# Nanobody mutations against a periplasmic divalent cation tolerance protein

The target is a periplasmic divalent cation tolerance protein from Gammaproteobacteria: MAMSVSPSPDTLQLVLCTCPQSEARDLAQSLVSQRLAACVNILPSVSSVYRWDEQVVAEDEALLIIKTCADQREALFTQLAELHPYAVPEIISLPAGSVWPGYQAWVRDETRPLP

The starting nanobody, numbered sequentially along its chain: DVQLVESGGGLVQPGGSLRLSCAYSGSLFGKYIMDWYRQAPGKERELVAGILIRGSNYADSTNYADSVKGRFTISRDSAKNTVYLQMNSLKPEDTAVYYCNAALRIRQREYNYWGQGTQVTVSS

The predicted pose of the binder on its target:
């Protein structure tokens, strides 16, 4: 992370990840079941525009909005990249600013590794 | 652009061994697959062994066709940009042209790169 100040281990992280539409539910379920994320929103259809083979192309993908804590970010990145079908998956973490305390507590509780 | 060059093929007696090499040039990055395929005369090309290469923080995953499991081993040397297929206990049915393949999936599109192949002949 290129920020000048490290967030606390409990800081809520929003992780954005695009994927094939057909993979989105399985990816989300795996992250939640492993307690790497508390919740994943799935936007089932986004248009992705990018350069491929010297041409600008467009395709439909799904967007995952993943909620986790900063102390789980590395494990989340590792597992998400492992599960993801792309060579270079789009995985971007953003620290949340203010979060309603009840939600932050719930996200922390749901992302504790099992004993 | 990625170019693959196979080497190490030849004539060998049944029960013998060979090691094939696949040297690649160009950029392969992120998570990608290196496979060995083979094609015998009059037959379709078939997967022999594969290695899923993930960055330096992860172990590689390997898989093998049932017909070669226990006899063939796929491995890599990232410092030399080379993938190997160690072939032991060779049988006449292993006779084929062996091809190296690299697959790199960028989003929902895939680059596939193929070598020109190297001949392996197992005969007494």
């Amino acid at each position: 992370m290129a920020m000048s100040v490290s967030p606390s281990p409990d800081t809520l992280q929003l992780v954005l990840c695009t994927c094939p539409q057909s993979e989105a539910r399985d990816l989300a379920q795996s992250l939640v079941s492993q307690r790497l994320a508390a919740c994943v929103n799935i936007l089932p259809s986004v248009s992705s525009v990018y350069r491929w083979d010297e041409q600008v192309v467009a395709e439909d993908e799904a967007l995952l909005i993943i909620k986790t804590c900063a102390d789980q970010r590395e494990a989340l990145f590792t597992q998400l990249a492992e599960l993801h079908p792309y060579a270079v998956p789009e995985i971007i973490s953003l620290p949340a600013g203010s979060v309603w305390p009840g939600y932050q507590a719930w996200v922390r509780d749901e992302t504790r590794p099992l004993p | 652009d990625v170019q693959l060059v196979e080497s190490g093929g030849g004539l060998v007696q049944p029960g013998g061994s060979l090691r094939l090499s696949c040297a690649y040039s160009g950029s392969l990055f992120g998570k990608y697959i290196m496979d060995w395929y083979r094609q015998a005369p009059g037959k379709e090309r078939e997967l022999v062994a594969g290695i899923l290469i993930r960055g330096s923080n992860y172990a590689d995953s390997t898989n093998y066709a049932d017909s070669v499991k226990g006899r063939f081993t796929i491995s890599r040397d990232s410092a030399k940009n080379t993938v190997y297929l160690q072939m032991n206990s060779l049988k006449p049915e292993d006779t084929a042209v062996y091809y190296c393949n690299a697959a790199l999936r960028i989003r929902q599109r895939e680059y596939n790169y193929w070598g020109q192949g190297t001949q392996v002949t197992v005969s007494s």

All structures and binding effects here are computed, and only experiments could confirm them.

## R to K at position 105, R to D at 109, Y to Q at 111

In the binder's CDR3, R105 lies along target P85, Y86 and A87, R109 touches target W52 and V57 and salt-bridges E59, and Y111 rests on W52. Following these mutations, the complex shows impaired predicted binding. K105 and Q111 keep their partners, and D109 hydrogen-bonds to W52 but sits near E59. Replacing attraction with repulsion may contribute. The starting design remains the template.

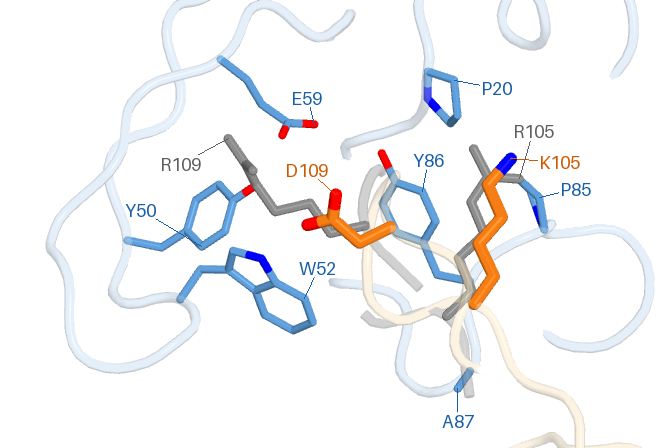
R to K at 105 and R to D at 109 near target W52, E59 and Y86, with old side chains gray, new ones orange and target residues blue. Dashes in these pictures mark polar contacts in a single prediction; the text goes by what most predictions agree on, which may be fewer bonds.

## F to Y at position 29, Q to R at 108, R to Y at 109

F29, in CDR1, touches target V88. Q108 meets target P20, E59, D60 and Y86, while R109 pairs with E59. Carrying these mutations, the binder forms a predicted interaction that roughly matches the template's. Y29 makes only faint contact, R108 hydrogen-bonds to target A58 and E59, and Y109 lies against Y50 and W52. Gains may offset losses, and the template stays.

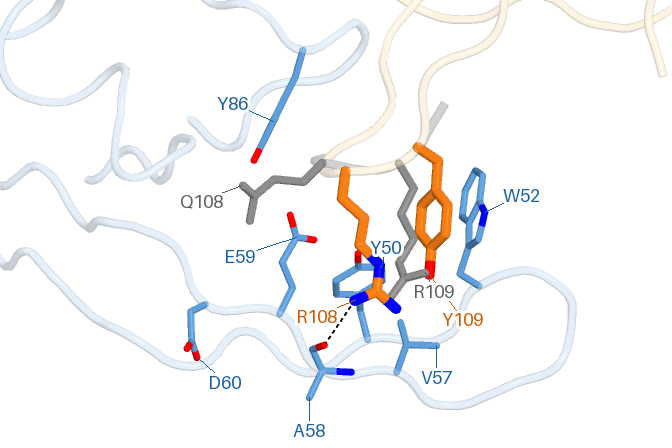
Q to R at 108 and R to Y at 109 near target Y50, W52 and E59.

## Y to A at position 58, R to G at 107, R to T at 109, N to H at 112

Y58, in CDR2, touches target T78. R107 salt-bridges target E61 and E90, R109 pairs with E59, and N112 has no steady partner. The modelled hold is neither tighter nor looser, so the template stands. The new residues make little contact, but binder S27 and L104 now reach target W52, perhaps compensating for the lost salt bridges.

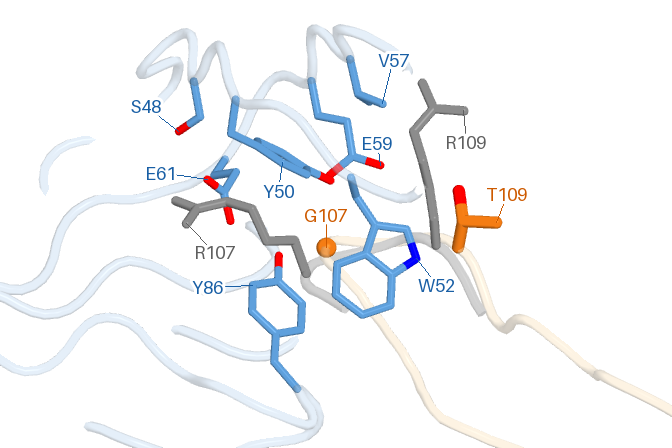
R to G at 107 and R to T at 109 near target Y50, E59 and E61.

## G to N at position 30

G30, in CDR1, grazes target A87 and V88. Following this mutation, predicted binding is impaired. The variant has no reliable pose, so contacts cannot explain why, and it is dropped.

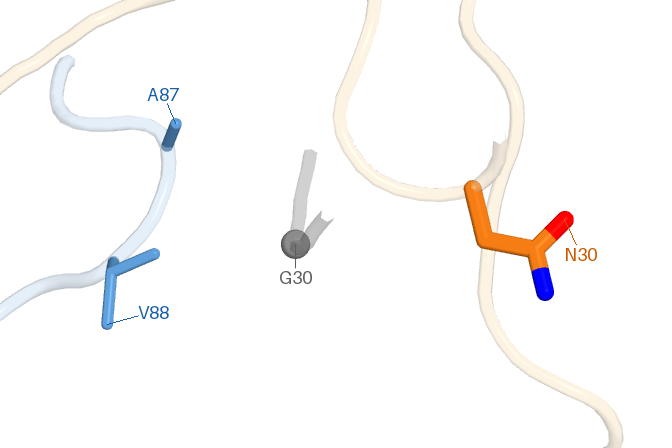
G to N at 30, overlaid on the template's pose, near target A87 and V88.

## Y to I at position 58

Y58 rests against target T78. With isoleucine, the predicted interaction about matches the template's. I58 only brushes T78, suggesting that the ring adds little. The template is unchanged.

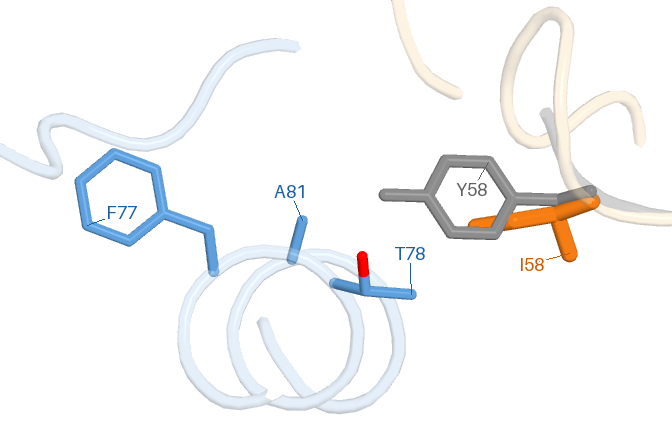
Y to I at 58 near target F77, T78 and A81.

## F to Y at position 29

F29 contacts target V88. With tyrosine, the modelled hold is tighter. Y29 reaches both V88 and target W52, as binder L104 also moves against W52. Better burial of that tryptophan probably helps, and this variant becomes the template.

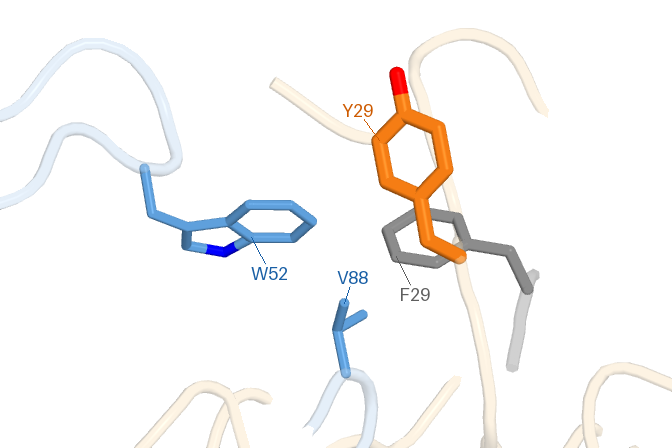
F to Y at 29 near target W52 and V88.

## R to Q at position 105, R to G at 107, Q to E at 108, R to T at 109

Here R105 salt-bridges target E23, R107 pairs with E61 and E90, Q108 lies against P20, E59 and Y86, and R109 touches V57. Following these mutations, predicted binding is severely impaired, with no dependable pose. Making CDR3 so much more negative plausibly suits this acidic surface poorly. The template stays.

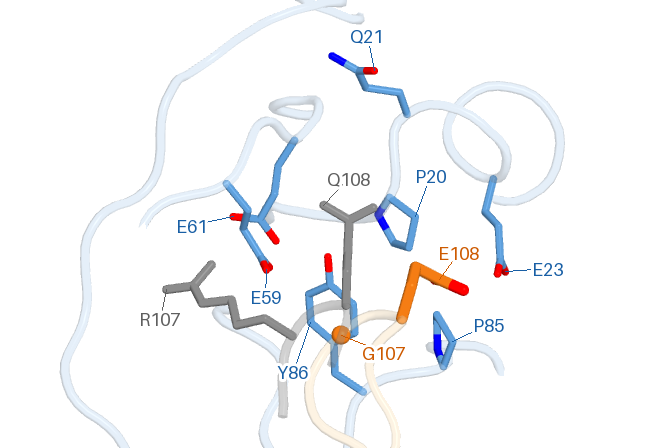
Q to E at 108 and R to G at 107, overlaid on the template's pose, near target E59, E61 and Y86.

## Y to F at position 29, G to N at 30, Y to F at 32

Y29 touches target W52 and V88, G30 skims A87 and V88, and Y32 has no steady contact. Carrying these mutations, the binder interacts far more weakly in the prediction. Without a trustworthy pose, the cause is unclear, and none is kept.

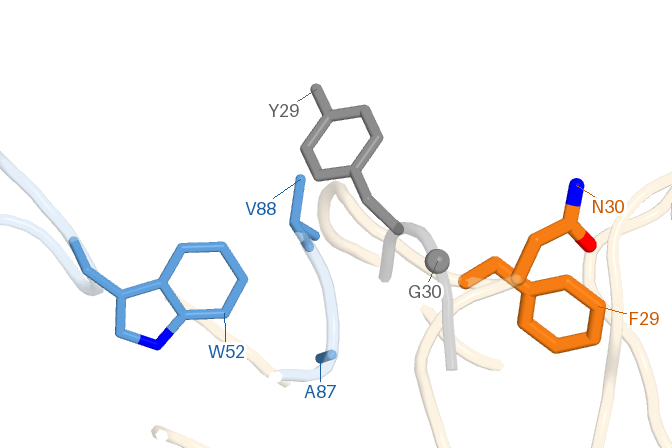
Y to F at 29 and G to N at 30, overlaid on the template's pose, near target W52, A87 and V88.

## R to W at position 107

R107 lies against target Y50 and Y86, hydrogen-bonds to T18 and salt-bridges E61 and E90. With tryptophan, the computed hold is looser. W107 contacts target S48, Y50, E61 and Y86 but loses the polar bonds, suggesting that bulk cannot replace them. Arginine stays.

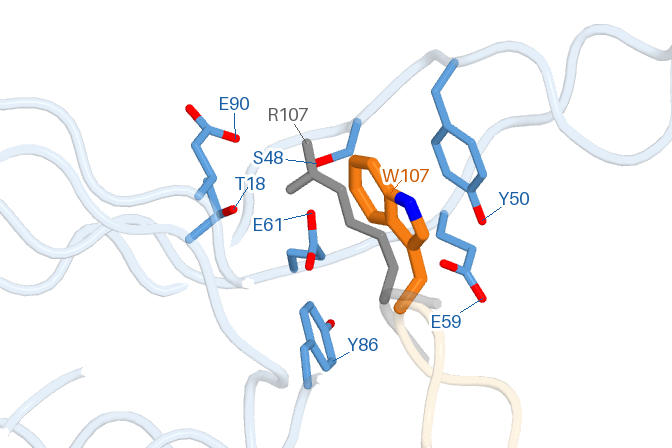
R to W at 107 near target Y50, E61, Y86 and E90.

## L to F at position 28, Y to F at 29, G to N at 30, R to T at 109

L28 has no steady partner, Y29 touches target W52 and V88, G30 grazes A87 and V88, and R109 meets V57. Following these mutations, predicted binding improves, making this the template.

F29 covers target W52, A87 and V88, while F28 and T109 make only light contact. N30 takes over binder K31's hydrogen bonds to the target backbone at A81 and A87. Since N30 fared poorly earlier, it seems to depend on accompanying mutations, and none can be credited alone.

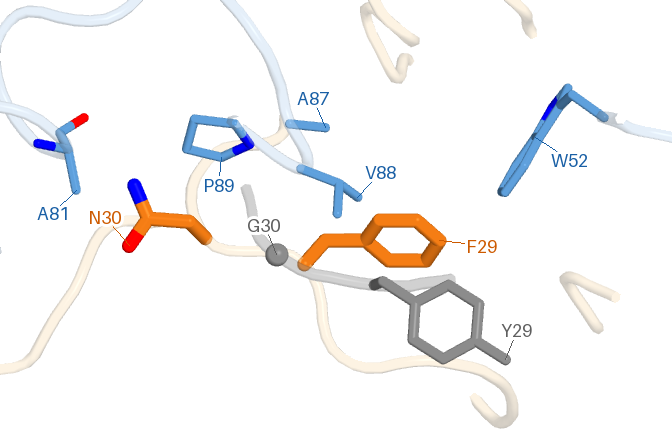
Y to F at 29 and G to N at 30 near target W52, A81 and A87.

## Y to W at position 58, T to S at 109, Y to F at 113

Y58 now rests on target E82, T109 brushes E59, and Y113 hydrogen-bonds to W52. The variant's predicted interaction is far weaker than the template's, and its pose is uncertain. Losing the Y113 hydroxyl or crowding position 58 could be responsible. The template stands.

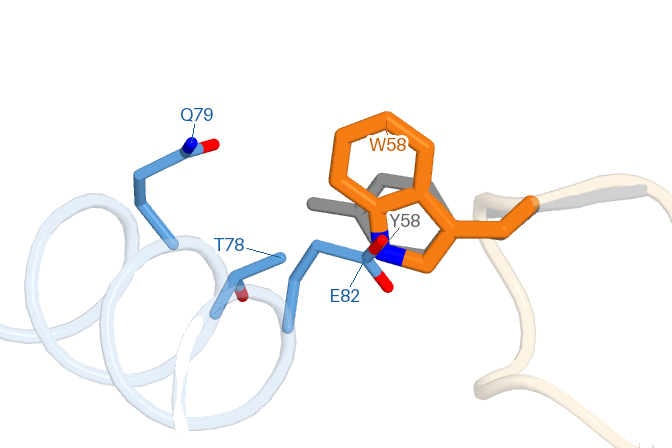
Y to W at 58, overlaid on the template's pose, near target T78, Q79 and E82.

## I to L at position 106

I106, in CDR3, sits against target W52. With leucine, the modelled hold is much looser, and no reliable pose emerges. The two are isomers, so isoleucine's branching near the backbone may matter for fit or loop shape. I106 stays.

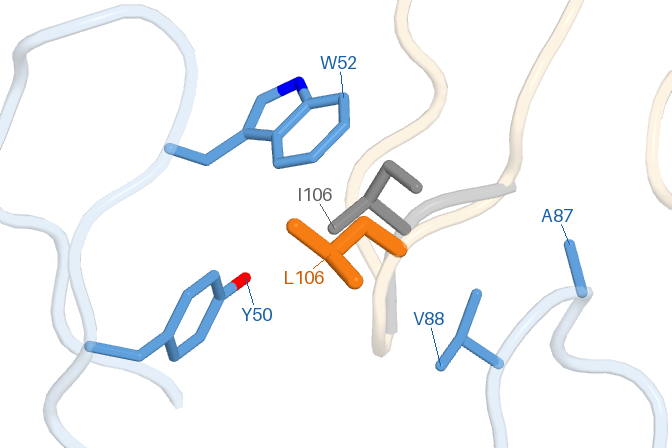
I to L at 106 near target Y50, W52 and V88.

## F to L at position 28, I to R at 106, Y to F at 111, Y to I at 113

F28 grazes target V88, while I106, Y111 and Y113 all engage target W52. Following these mutations, predicted binding is greatly impaired and the pose is unresolved. Disturbing the cluster around W52 is a plausible cause. All are discarded.

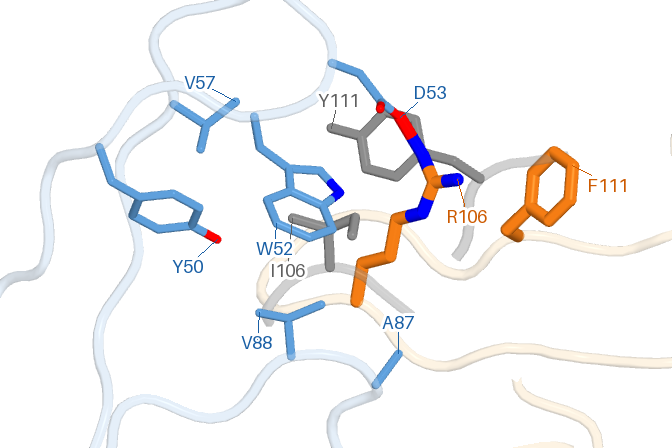
I to R at 106 and Y to F at 111 near target Y50, W52 and D53.

## G to N at position 55, Y to I at 58, Q to E at 108

G55, in CDR2, has no steady contact, and Y58 touches target E82. Q108 lies against target P20, E59 and Y86 and bonds to the D60 backbone. Carrying these mutations, the binder forms a stronger predicted interaction and becomes the template.

N55 remains free and I58 still touches E82. E108 trades the D60 bond for one to Y86, while the backbones of binder I106 and T109 bond to target Y50 and E59. These gains may outweigh E108's closeness to the like-charged target E61, though no mutation is isolated.

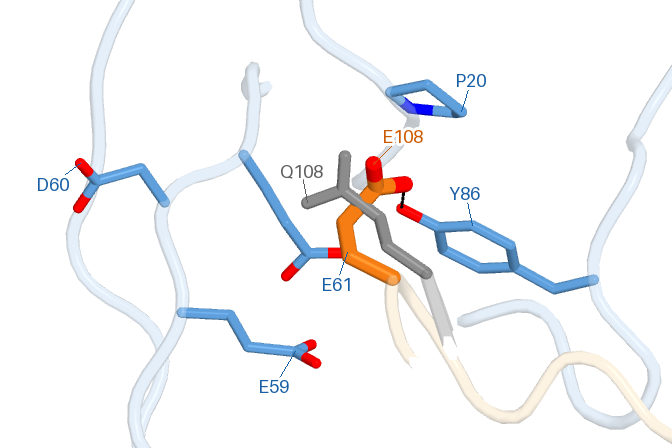
Q to E at 108 near target E59, E61 and Y86.

## Y to N at position 111

Y111 leans on target W52. With asparagine, the computed hold is far looser, with no credible pose. A small polar side chain probably cannot cover the tryptophan as a ring does. Y111 stays.

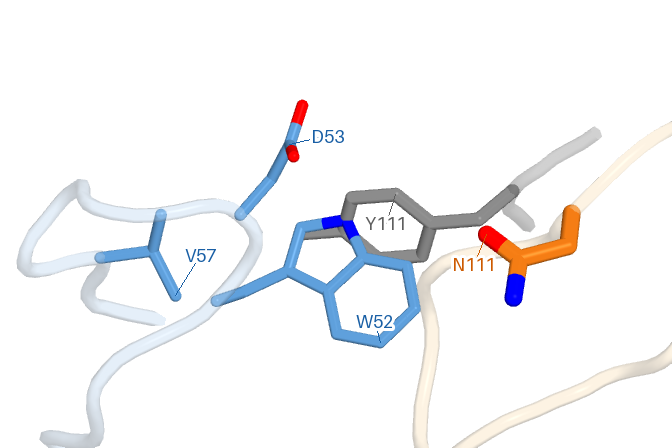
Y to N at 111 near target W52, D53 and V57.

## R to G at position 107

R107 still bonds to target T18, E61 and E90. Following this mutation, predicted binding is impaired. G107 hardly reaches the target, and the lost bonds probably explain the drop. The earlier neutral variant with G107 may have been cushioned by its other mutations. The template is retained.

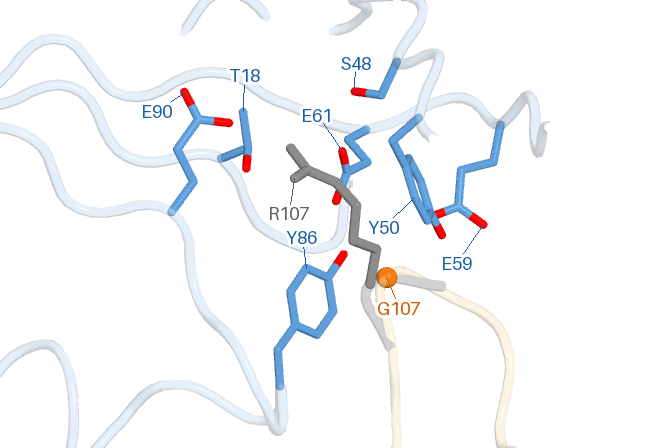
R to G at 107 near target T18, E61 and E90.

## F to Y at position 29, L to V at 104, Y to I at 111

F29 touches target W52, A87 and V88, L104 meets A87, and Y111 rests on W52. The variant's predicted interaction is far weaker, its pose is uncertain, and it is dropped. Y29 helped an earlier template, so suspicion falls on V104, I111 or tyrosine's altered surroundings.

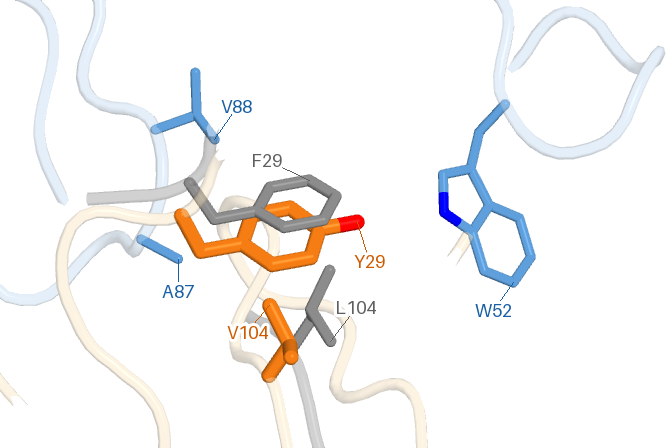
F to Y at 29 and L to V at 104 near target W52, A87 and V88.

## The resulting design and what the target wants

The best design is the last template, which differs from the start at F28, N30, N55, I58, E108 and T109: DVQLVESGGGLVQPGGSLRLSCAYSGSFFNKYIMDWYRQAPGKERELVAGILIRNSNIADSTNYADSVKGRFTISRDSAKNTVYLQMNSLKPEDTAVYYCNAALRIRETEYNYWGQGTQVTVSS

Its predicted binding is far better than the start's, with moderate confidence in the modelled interface.

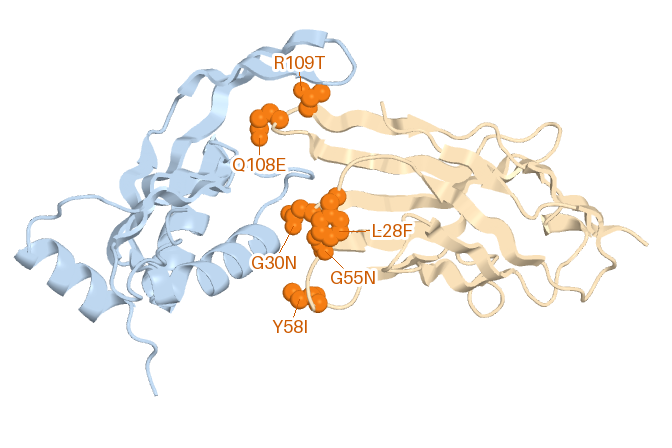
The final complex, with the target pale blue, the binder pale orange and side chains that differ from the start as orange spheres.

The predictions favor surrounding target W52 with an aromatic residue at binder position 29, isoleucine at 106 and tyrosines at 111 and 113, though 113 was never changed alone. They favor arginine at 107, whose length and charge suit target E61 and E90. Binder N30 and R105 hydrogen-bond to the target backbone at A87, and E108 and T109 do so at E59, although N30 and E108 appear in improved variants only alongside particular mutations. Position 58 tolerates tyrosine or isoleucine.

The predictions argue against leucine at 106, a small polar residue at 111, replacing R107 alone with glycine or tryptophan, and stripping CDR3 of its positive charge.